A phenylalanine on one of the target's helices sits at the center of the binding site, ringed by side chains from both chains of an antibody Fv. The target is a bacterial nucleotidyltransferase. All structures and shifts in binding described here come from computation, and none from experiment.

Target sequence: MGKREIFQYIRENKPELEERFAVGKLGLFGSFVREEETAGSDIDLLVSFRREIDLFHFLELKNFLEDHLGKEVDLVMESALKPEIGKRILSEVEYV

Starting design: VH: QVQLQESGPGLVKPSQTLSLTCSFSGFSLTDPVYGVGWIRQPSGKGLEWLAYIRTDDYEFYNPSLKSRLTISKDTSKNQVSLKITSVTAADTAVYFCARSSYEGFDYWGQGTLVTVSS VL: DIQMTQSTSSLSASVGDRVTITCRASQRISGFLAWYQQKPGKAVKLLIYYTSNLLSGVPSRFSGSGSGTDYTLTISSLQQEDFATYFCQQVNRLPFTFGQGTKLEIK

A model of the two together, with the target as the first chain:
């Protein structure tokens, strides 16, 4: 599974992500967006939400994505980005 | 101002049911962004998460204790309750309730000691 | 379950010292780690979430860092009021689990 398949999955499932999990934007970054992934690479996703959520909702979304993508997902909330790391992530992220 | 306060029996005999109540103010479980959890701490030991509940009756239990735990809420009274059945000396601890937000358990009660002793 | 290990149970330091408290997870937790402060007779206080984000009102001398399985809480210049027990918690996977705590004693 690579960048193209991840984007296709997210595109096809966007309505459920939006309705069930209140996802606003979902973007790919890290090794998969750069197409530099190895067999052990985690999928790095950046998320924003259309309304406030709690920690348990965030965990439910992470588990949902991992179950459907078949790989570990490093899910990062956009509002939690640190300035230095955030600049780098935002410069490479590709939203679906 | 967010505040939580635990109440419980202080002393419980082995094999009985331990009942705890968390009364809170400054937020409501009608707001789906919040939940309430229970955490306990045996004397001189670490913290153990027990259970969680929120406005839509979404409940989670620590799997190691799930068969003995029941969490419930009374939204109109701003109260959350926890029951633990068949208690033993291992259930002796300080019991905390805490609010869950995106950041984590951001507000805690001061805790209530429960001792299980015959 | 993910086990959280704080290898140091007690740590002594002087006012003004830089103090580092460590926490190790039994598997990757992807930065989903919080730090709590517990003082006798006081409510537990959340200090840091998602590895390094300070809660409002937490002094800037507190900082968090780490990745994968290895995480740290740092107090850059220890103050008298920082005498407490510090717990890490992973929030990557249920059940949420805590470290055993590190008691910080001020000489």

Numbering is sequential along each chain, and antibody residues are marked heavy or light. In the starting model, the central phenylalanine, target Phe56, lies against heavy Trp49, Tyr52, Phe60 and Phe105 and light Leu94 and Phe96. Each step is compared with the template, the best design so far.

## Step 1: light 32 and 52

This step puts threonine in place of light Phe32, which rests on target Phe58 and Lys62 from CDR-L1, and glutamate in place of light Ser52, which grazes target Lys82 from CDR-L2. The variant comes out about level in the prediction, and the template stays. Thr32 has no lasting contact, while Glu52 settles against Lys82. A loss and a gain may cancel, or neither may matter much.

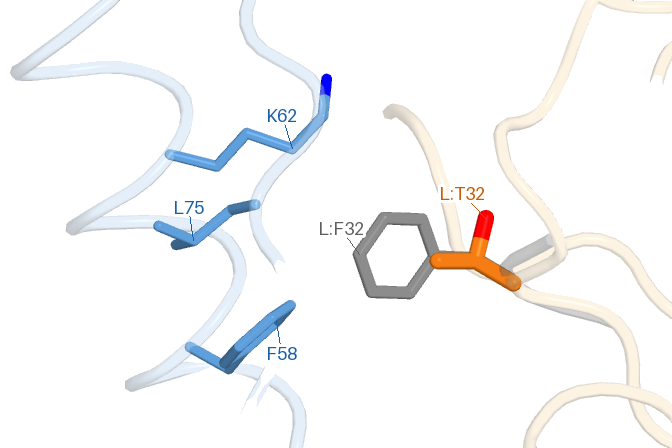
Threonine (orange) in place of light Phe32 (gray), with target Phe58, Lys62 and Leu75 in blue. Throughout, dashed lines are the polar contacts of just the one model drawn; a bond that most other predictions lack is treated as absent in the text.

## Step 2: heavy 102 and light 94

Histidine goes in place of heavy Tyr102, a CDR-H3 residue lying against target Ile53, Asp54 and Met77. Glycine goes in place of light Leu94, which meets target Phe56 and Leu59 from CDR-L3. The pair scores below the template. No reliable binding arrangement emerges. Lost hydrophobic surface is a plausible cause, at either position or both.

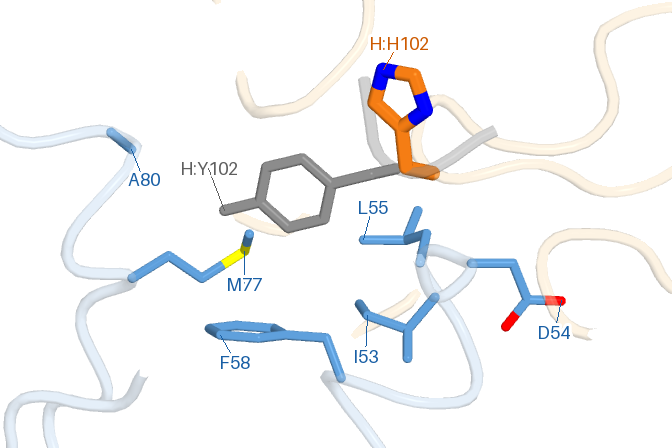
Histidine in place of heavy Tyr102, near target Ile53, Asp54 and Met77.

## Step 3: heavy 101 and 102

CDR-H3 receives glycine in place of heavy Ser101 and aspartate in place of heavy Tyr102. The serine shares a backbone hydrogen bond with target Leu55, next to the patch the tyrosine covers. This design comes out behind in the prediction and cannot be placed on the target with confidence. Glycine may loosen the loop, and aspartate probably suits the largely nonpolar patch poorly.

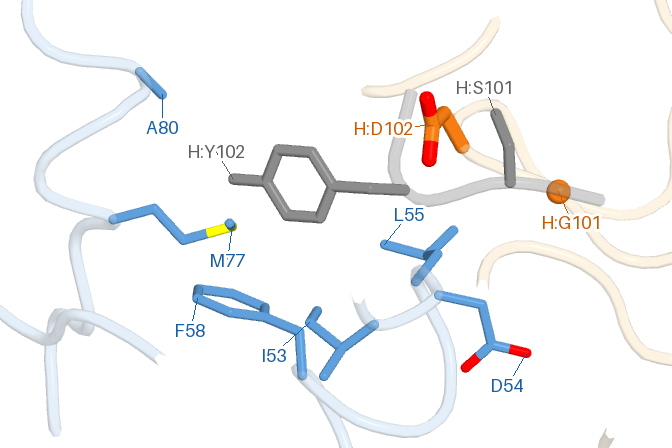
Glycine and aspartate in place of heavy Ser101 and Tyr102, with target Ile53, Asp54, Leu55 and Met77.

## Step 4: heavy 35

The only change is alanine in place of heavy Gly35, a CDR-H1 residue in faint contact with target Asp54. The prediction puts it behind the template, with no dependable model of the complex. There may be no room for even a methyl group, or the backbone may need a shape that glycine allows.

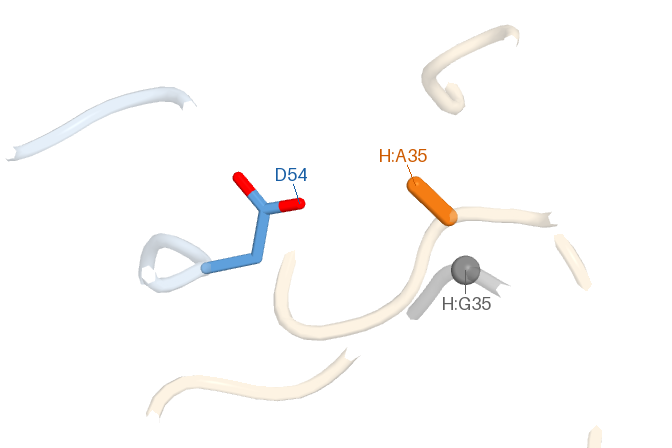
Alanine in place of heavy Gly35, beside target Asp54.

## Step 5: heavy 100 and light 91

Here glycine stands in place of heavy Ser100, which brushes target Asp54, Leu55 and Phe56 from CDR-H3, and tryptophan in place of light Val91, which touches target Leu55 from CDR-L3. The result scores about even with the template and is not kept. Gly100 makes no steady contact, whereas Trp91 reaches both Leu55 and Phe58 of the target. The large ring appears to fit, though the pair brings no net benefit.

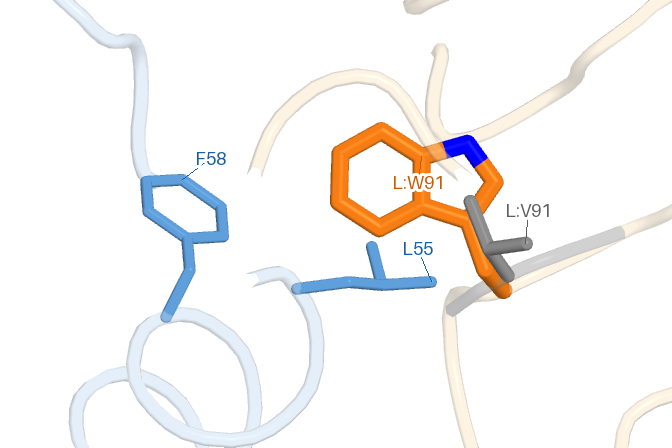
Tryptophan in place of light Val91, with target Leu55 and Phe58.

## Step 6: light 53 and 93

The changes are glutamine in place of light Asn53 in CDR-L2 and tryptophan in place of light Arg93 in CDR-L3. The old residues only just reach target Lys82 and Leu59, respectively. The variant falls behind in the prediction, and its position on the target is uncertain. Such slight original contacts do not explain the decline.

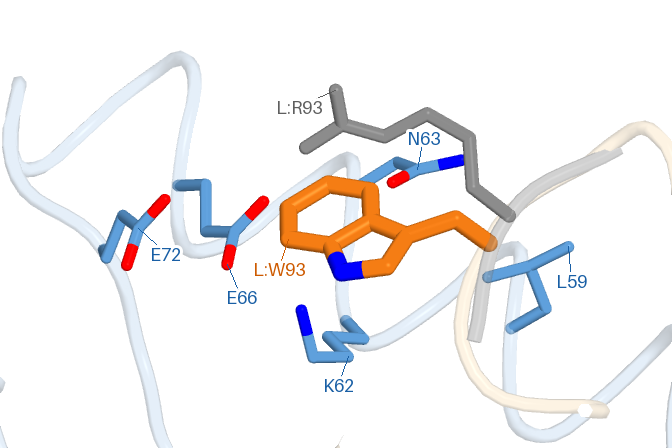
Tryptophan in place of light Arg93, near target Leu59, Lys62, Glu66 and Glu72.

## Step 7: heavy 33

CDR-H1 takes glycine in place of heavy Val33, which leans on target Glu52. This design scores far above the template and replaces it. Gly33 forms a backbone-to-backbone hydrogen bond with Glu52, and elsewhere light Arg28 gains a salt bridge to target Glu72. Removing the branched side chain probably lets the loop bend or draw closer to the target's main chain.

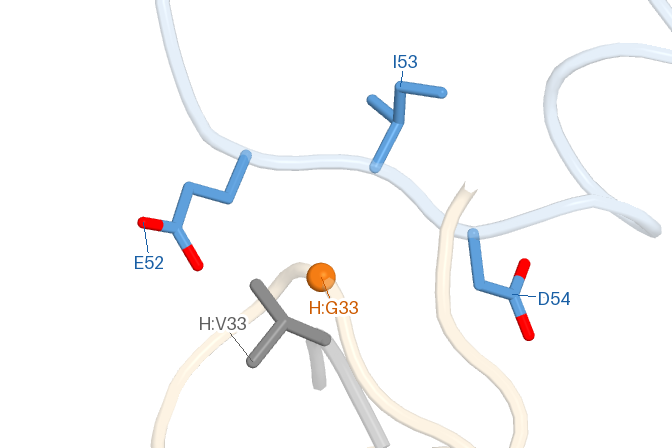
Glycine in place of heavy Val33, with target Glu52, Ile53 and Asp54.

## Step 8: heavy 35

With heavy Gly33 carried forward, phenylalanine goes in place of heavy Gly35, still in marginal contact with target Asp54. The variant comes out far behind in the prediction, and no trustworthy complex is found. Together with the alanine result, this suggests a position with little tolerance for a side chain.

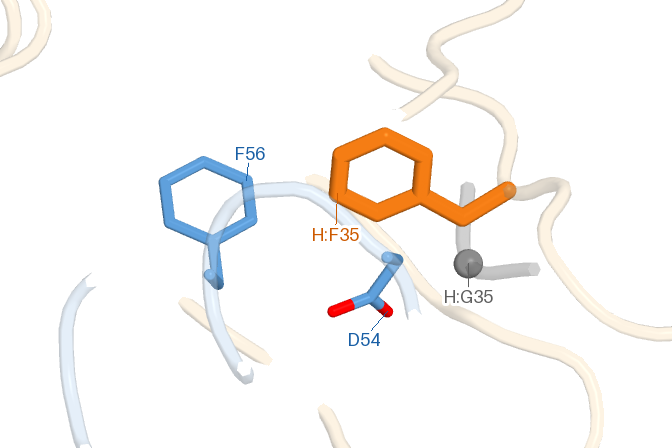
Phenylalanine in place of heavy Gly35, near target Asp54 and Phe56.

## Step 9: heavy 29 and light 32

This step combines alanine in place of heavy Leu29, a CDR-H1 residue without regular target contact, and lysine in place of light Phe32, the ring on target Phe58 and Lys62. The pair comes out ahead in the prediction, and both changes enter the template.

Lys32 forms a salt bridge with target Asp74 and a hydrogen bond to the backbone of target Leu75, while Ala29 stays out of the interface. Among other shifts, light Arg93 pairs with target Glu72, heavy Arg54 settles on target Asp54 and His57, and heavy Tyr58 and Ser100 lose contacts. The lysine is the likelier contributor, since it reaches polar partners that threonine does not, but neither change is tested alone.

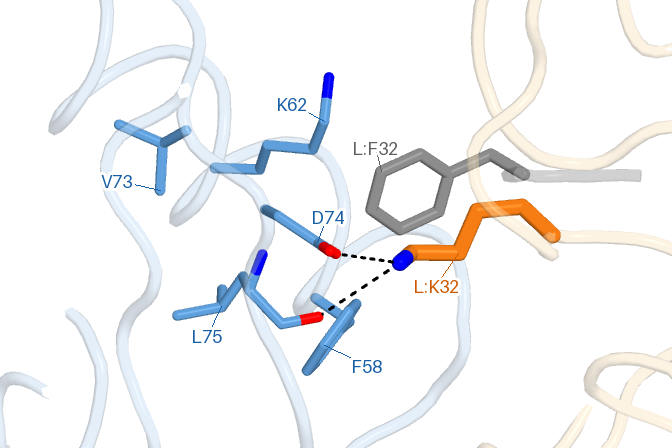
Lysine in place of light Phe32, with target Phe58, Lys62, Asp74 and Leu75.

## Step 10: heavy 58 and light 94

Glutamate is tried in place of heavy Tyr58, which now only skims target Glu60 from CDR-H2, along with isoleucine in place of light Leu94, which rests on target Phe56 and Leu59. The design scores below the template. Ile94 keeps both partners, but Glu58 sits close to the similarly charged Glu60, and heavy Arg54 loses its contact with target His57. Repulsion is a likely cause, although isoleucine's different branching could also count.

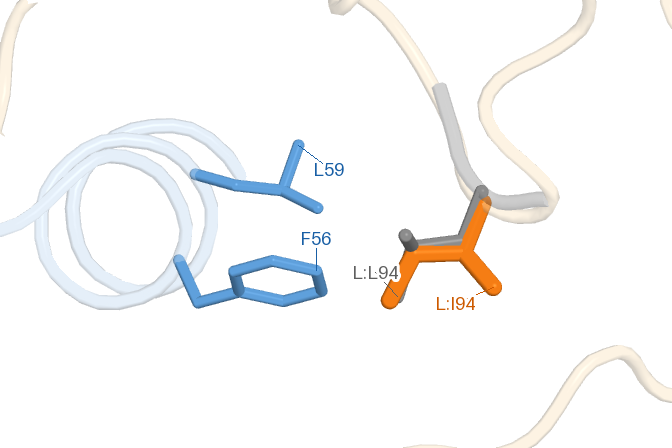
Isoleucine in place of light Leu94, with target Phe56 and Leu59.

## Step 11: light 91 and 96

CDR-L3 receives threonine in place of light Val91, which touches target Leu55, and leucine in place of light Phe96, which spans target Leu55, Phe56 and Leu59. The prediction puts this variant far ahead, and it becomes the template.

Thr91 still meets Leu55, and Leu96 keeps Leu55 and Phe56. Light Tyr50 gains contact with target Ala80, light Asn53 hydrogen-bonds to that residue's backbone, and light Arg93 adds a salt bridge to target Glu66. The backbone bond from heavy Gly33 is lost. A less bulky loop may let the light chain sit closer, though the effects of the two changes cannot be separated.

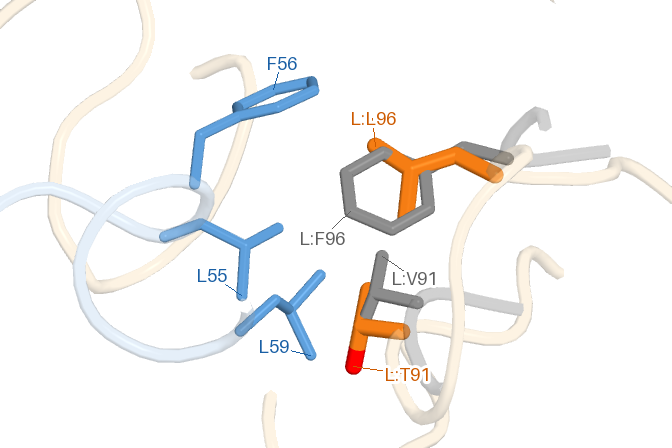
Threonine and leucine in place of light Val91 and Phe96, with target Leu55, Phe56 and Leu59.

## Step 12: heavy 35

Glutamate goes in place of heavy Gly35, at the edge of target Asp54. The result scores far below the template. Glu35 presses against Asp54, bringing negative charges together. Heavy Ser100 gains contacts, but heavy Arg54 loses its packing on target Asp54 and His57, and heavy Phe60 leaves target Phe56. Because uncharged replacements also fall behind, repulsion probably adds to a problem of space or backbone shape.

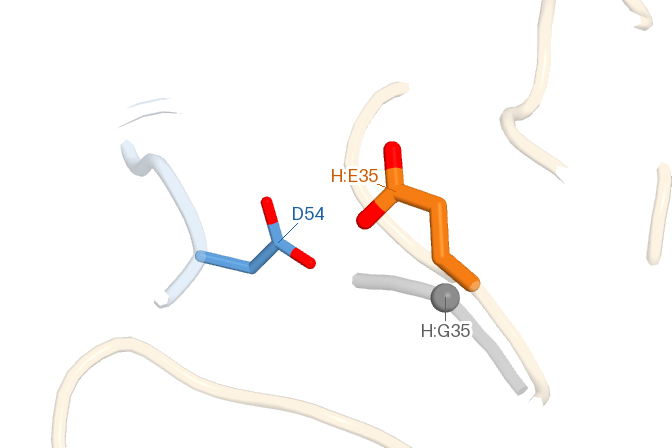
Glutamate in place of heavy Gly35, beside target Asp54.

## Step 13: heavy 100 and light 28

The variant carries phenylalanine in place of heavy Ser100, which grazes target Asp54 and Leu55, and lysine in place of light Arg28, a CDR-L1 residue now salt-bridged to target Asp42. It comes out far behind in the prediction. Lys28 preserves the bridge, Phe100 lies on target Leu55 and Phe56, and heavy Tyr58 regains target Glu60. However, heavy Ser101 and Tyr102 lose their backbone hydrogen bonds to target Leu55 and Ile53, which suggests that the ring pushes CDR-H3 out of position.

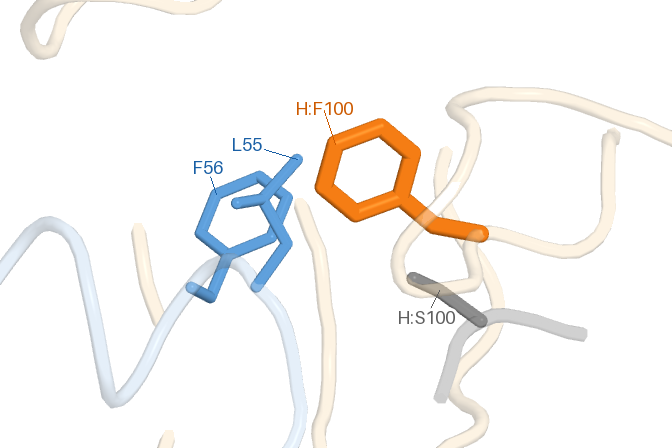
Phenylalanine in place of heavy Ser100, with target Leu55 and Phe56.

## Step 14: heavy 100

The single change is arginine in place of heavy Ser100, the faint neighbor of target Asp54 and Leu55. This design scores far below the template. Arg100 and heavy Tyr102 both contact Leu55, but the same backbone bonds disappear. Since glycine is tolerated in step 5 and two chemically different large residues accompany this loss, size is the likely cause.

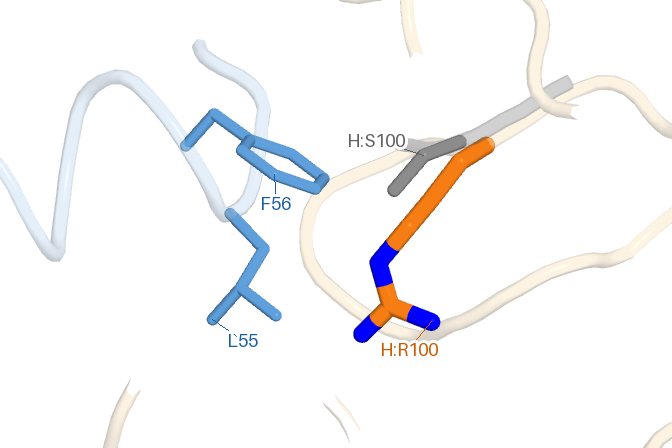
Arginine in place of heavy Ser100, with target Leu55 and Phe56.

## Step 15: heavy 52 and 105

Glutamate goes in place of heavy Tyr52 in CDR-H2, and tyrosine in place of heavy Phe105 in CDR-H3. Both old rings touch target Phe56, and Tyr52 also hydrogen-bonds to target Asp54. The pair lands far behind in the prediction. Both new residues still reach Phe56, but Glu52 trades the hydrogen bond for a negative charge beside Asp54. That probably costs more than the added hydroxyl at heavy 105, though neither change is isolated.

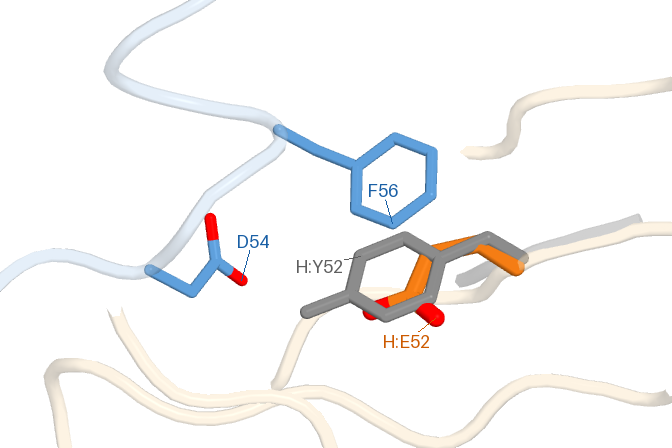
Glutamate in place of heavy Tyr52, with target Asp54 and Phe56.

## The resulting design

The best design overall is the template from step 11, which comes out far ahead of the start in the prediction and has a confidently modelled interface. It carries heavy Ala29 and Gly33 and light Lys32, Thr91 and Leu96.

Final sequence: VH: QVQLQESGPGLVKPSQTLSLTCSFSGFSATDPGYGVGWIRQPSGKGLEWLAYIRTDDYEFYNPSLKSRLTISKDTSKNQVSLKITSVTAADTAVYFCARSSYEGFDYWGQGTLVTVSS VL: DIQMTQSTSSLSASVGDRVTITCRASQRISGKLAWYQQKPGKAVKLLIYYTSNLLSGVPSRFSGSGSGTDYTLTISSLQQEDFATYFCQQTNRLPLTFGQGTKLEIK

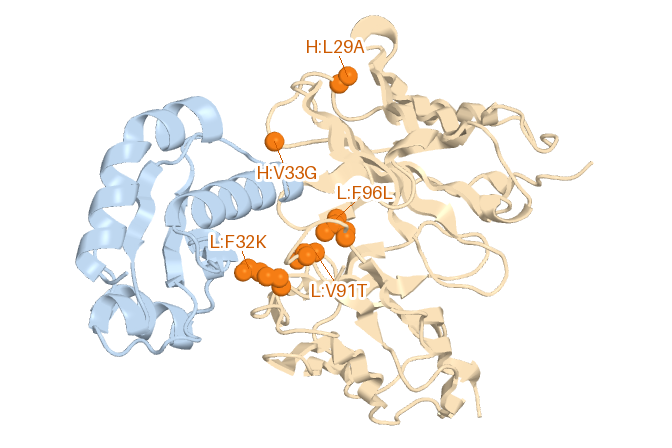
The whole final complex, with the target in pale blue, the antibody in pale orange and the side chains that differ from the start as orange spheres.

## What the target asks of a binder

The predictions favor a hydrophobic cradle around target Leu55 and Phe56, built from aromatic heavy Trp49, Tyr52, Phe60 and Phe105 and the more compact light Thr91, Leu94 and Leu96. Beside it, they favor close backbone approach. Glycine at heavy 33 and 35 and a small residue at heavy 100 appear to leave room for heavy Ser101 and Tyr102 to bond with the target's main chain, while that tyrosine's ring covers target Ile53, Phe58 and Met77.

Around this core, the favored design meets target acids with positive charges or hydrogen bond donors. Light Lys32 pairs with Asp74, light Arg28 with Asp42, light Arg93 with Glu66 and Glu72, heavy Arg54 with Glu60, and heavy Tyr52 with Asp54. The predictions disfavor acidic side chains near target Asp54 or Glu60, and they disfavor bulk at heavy 35 or 100 even when it adds contacts.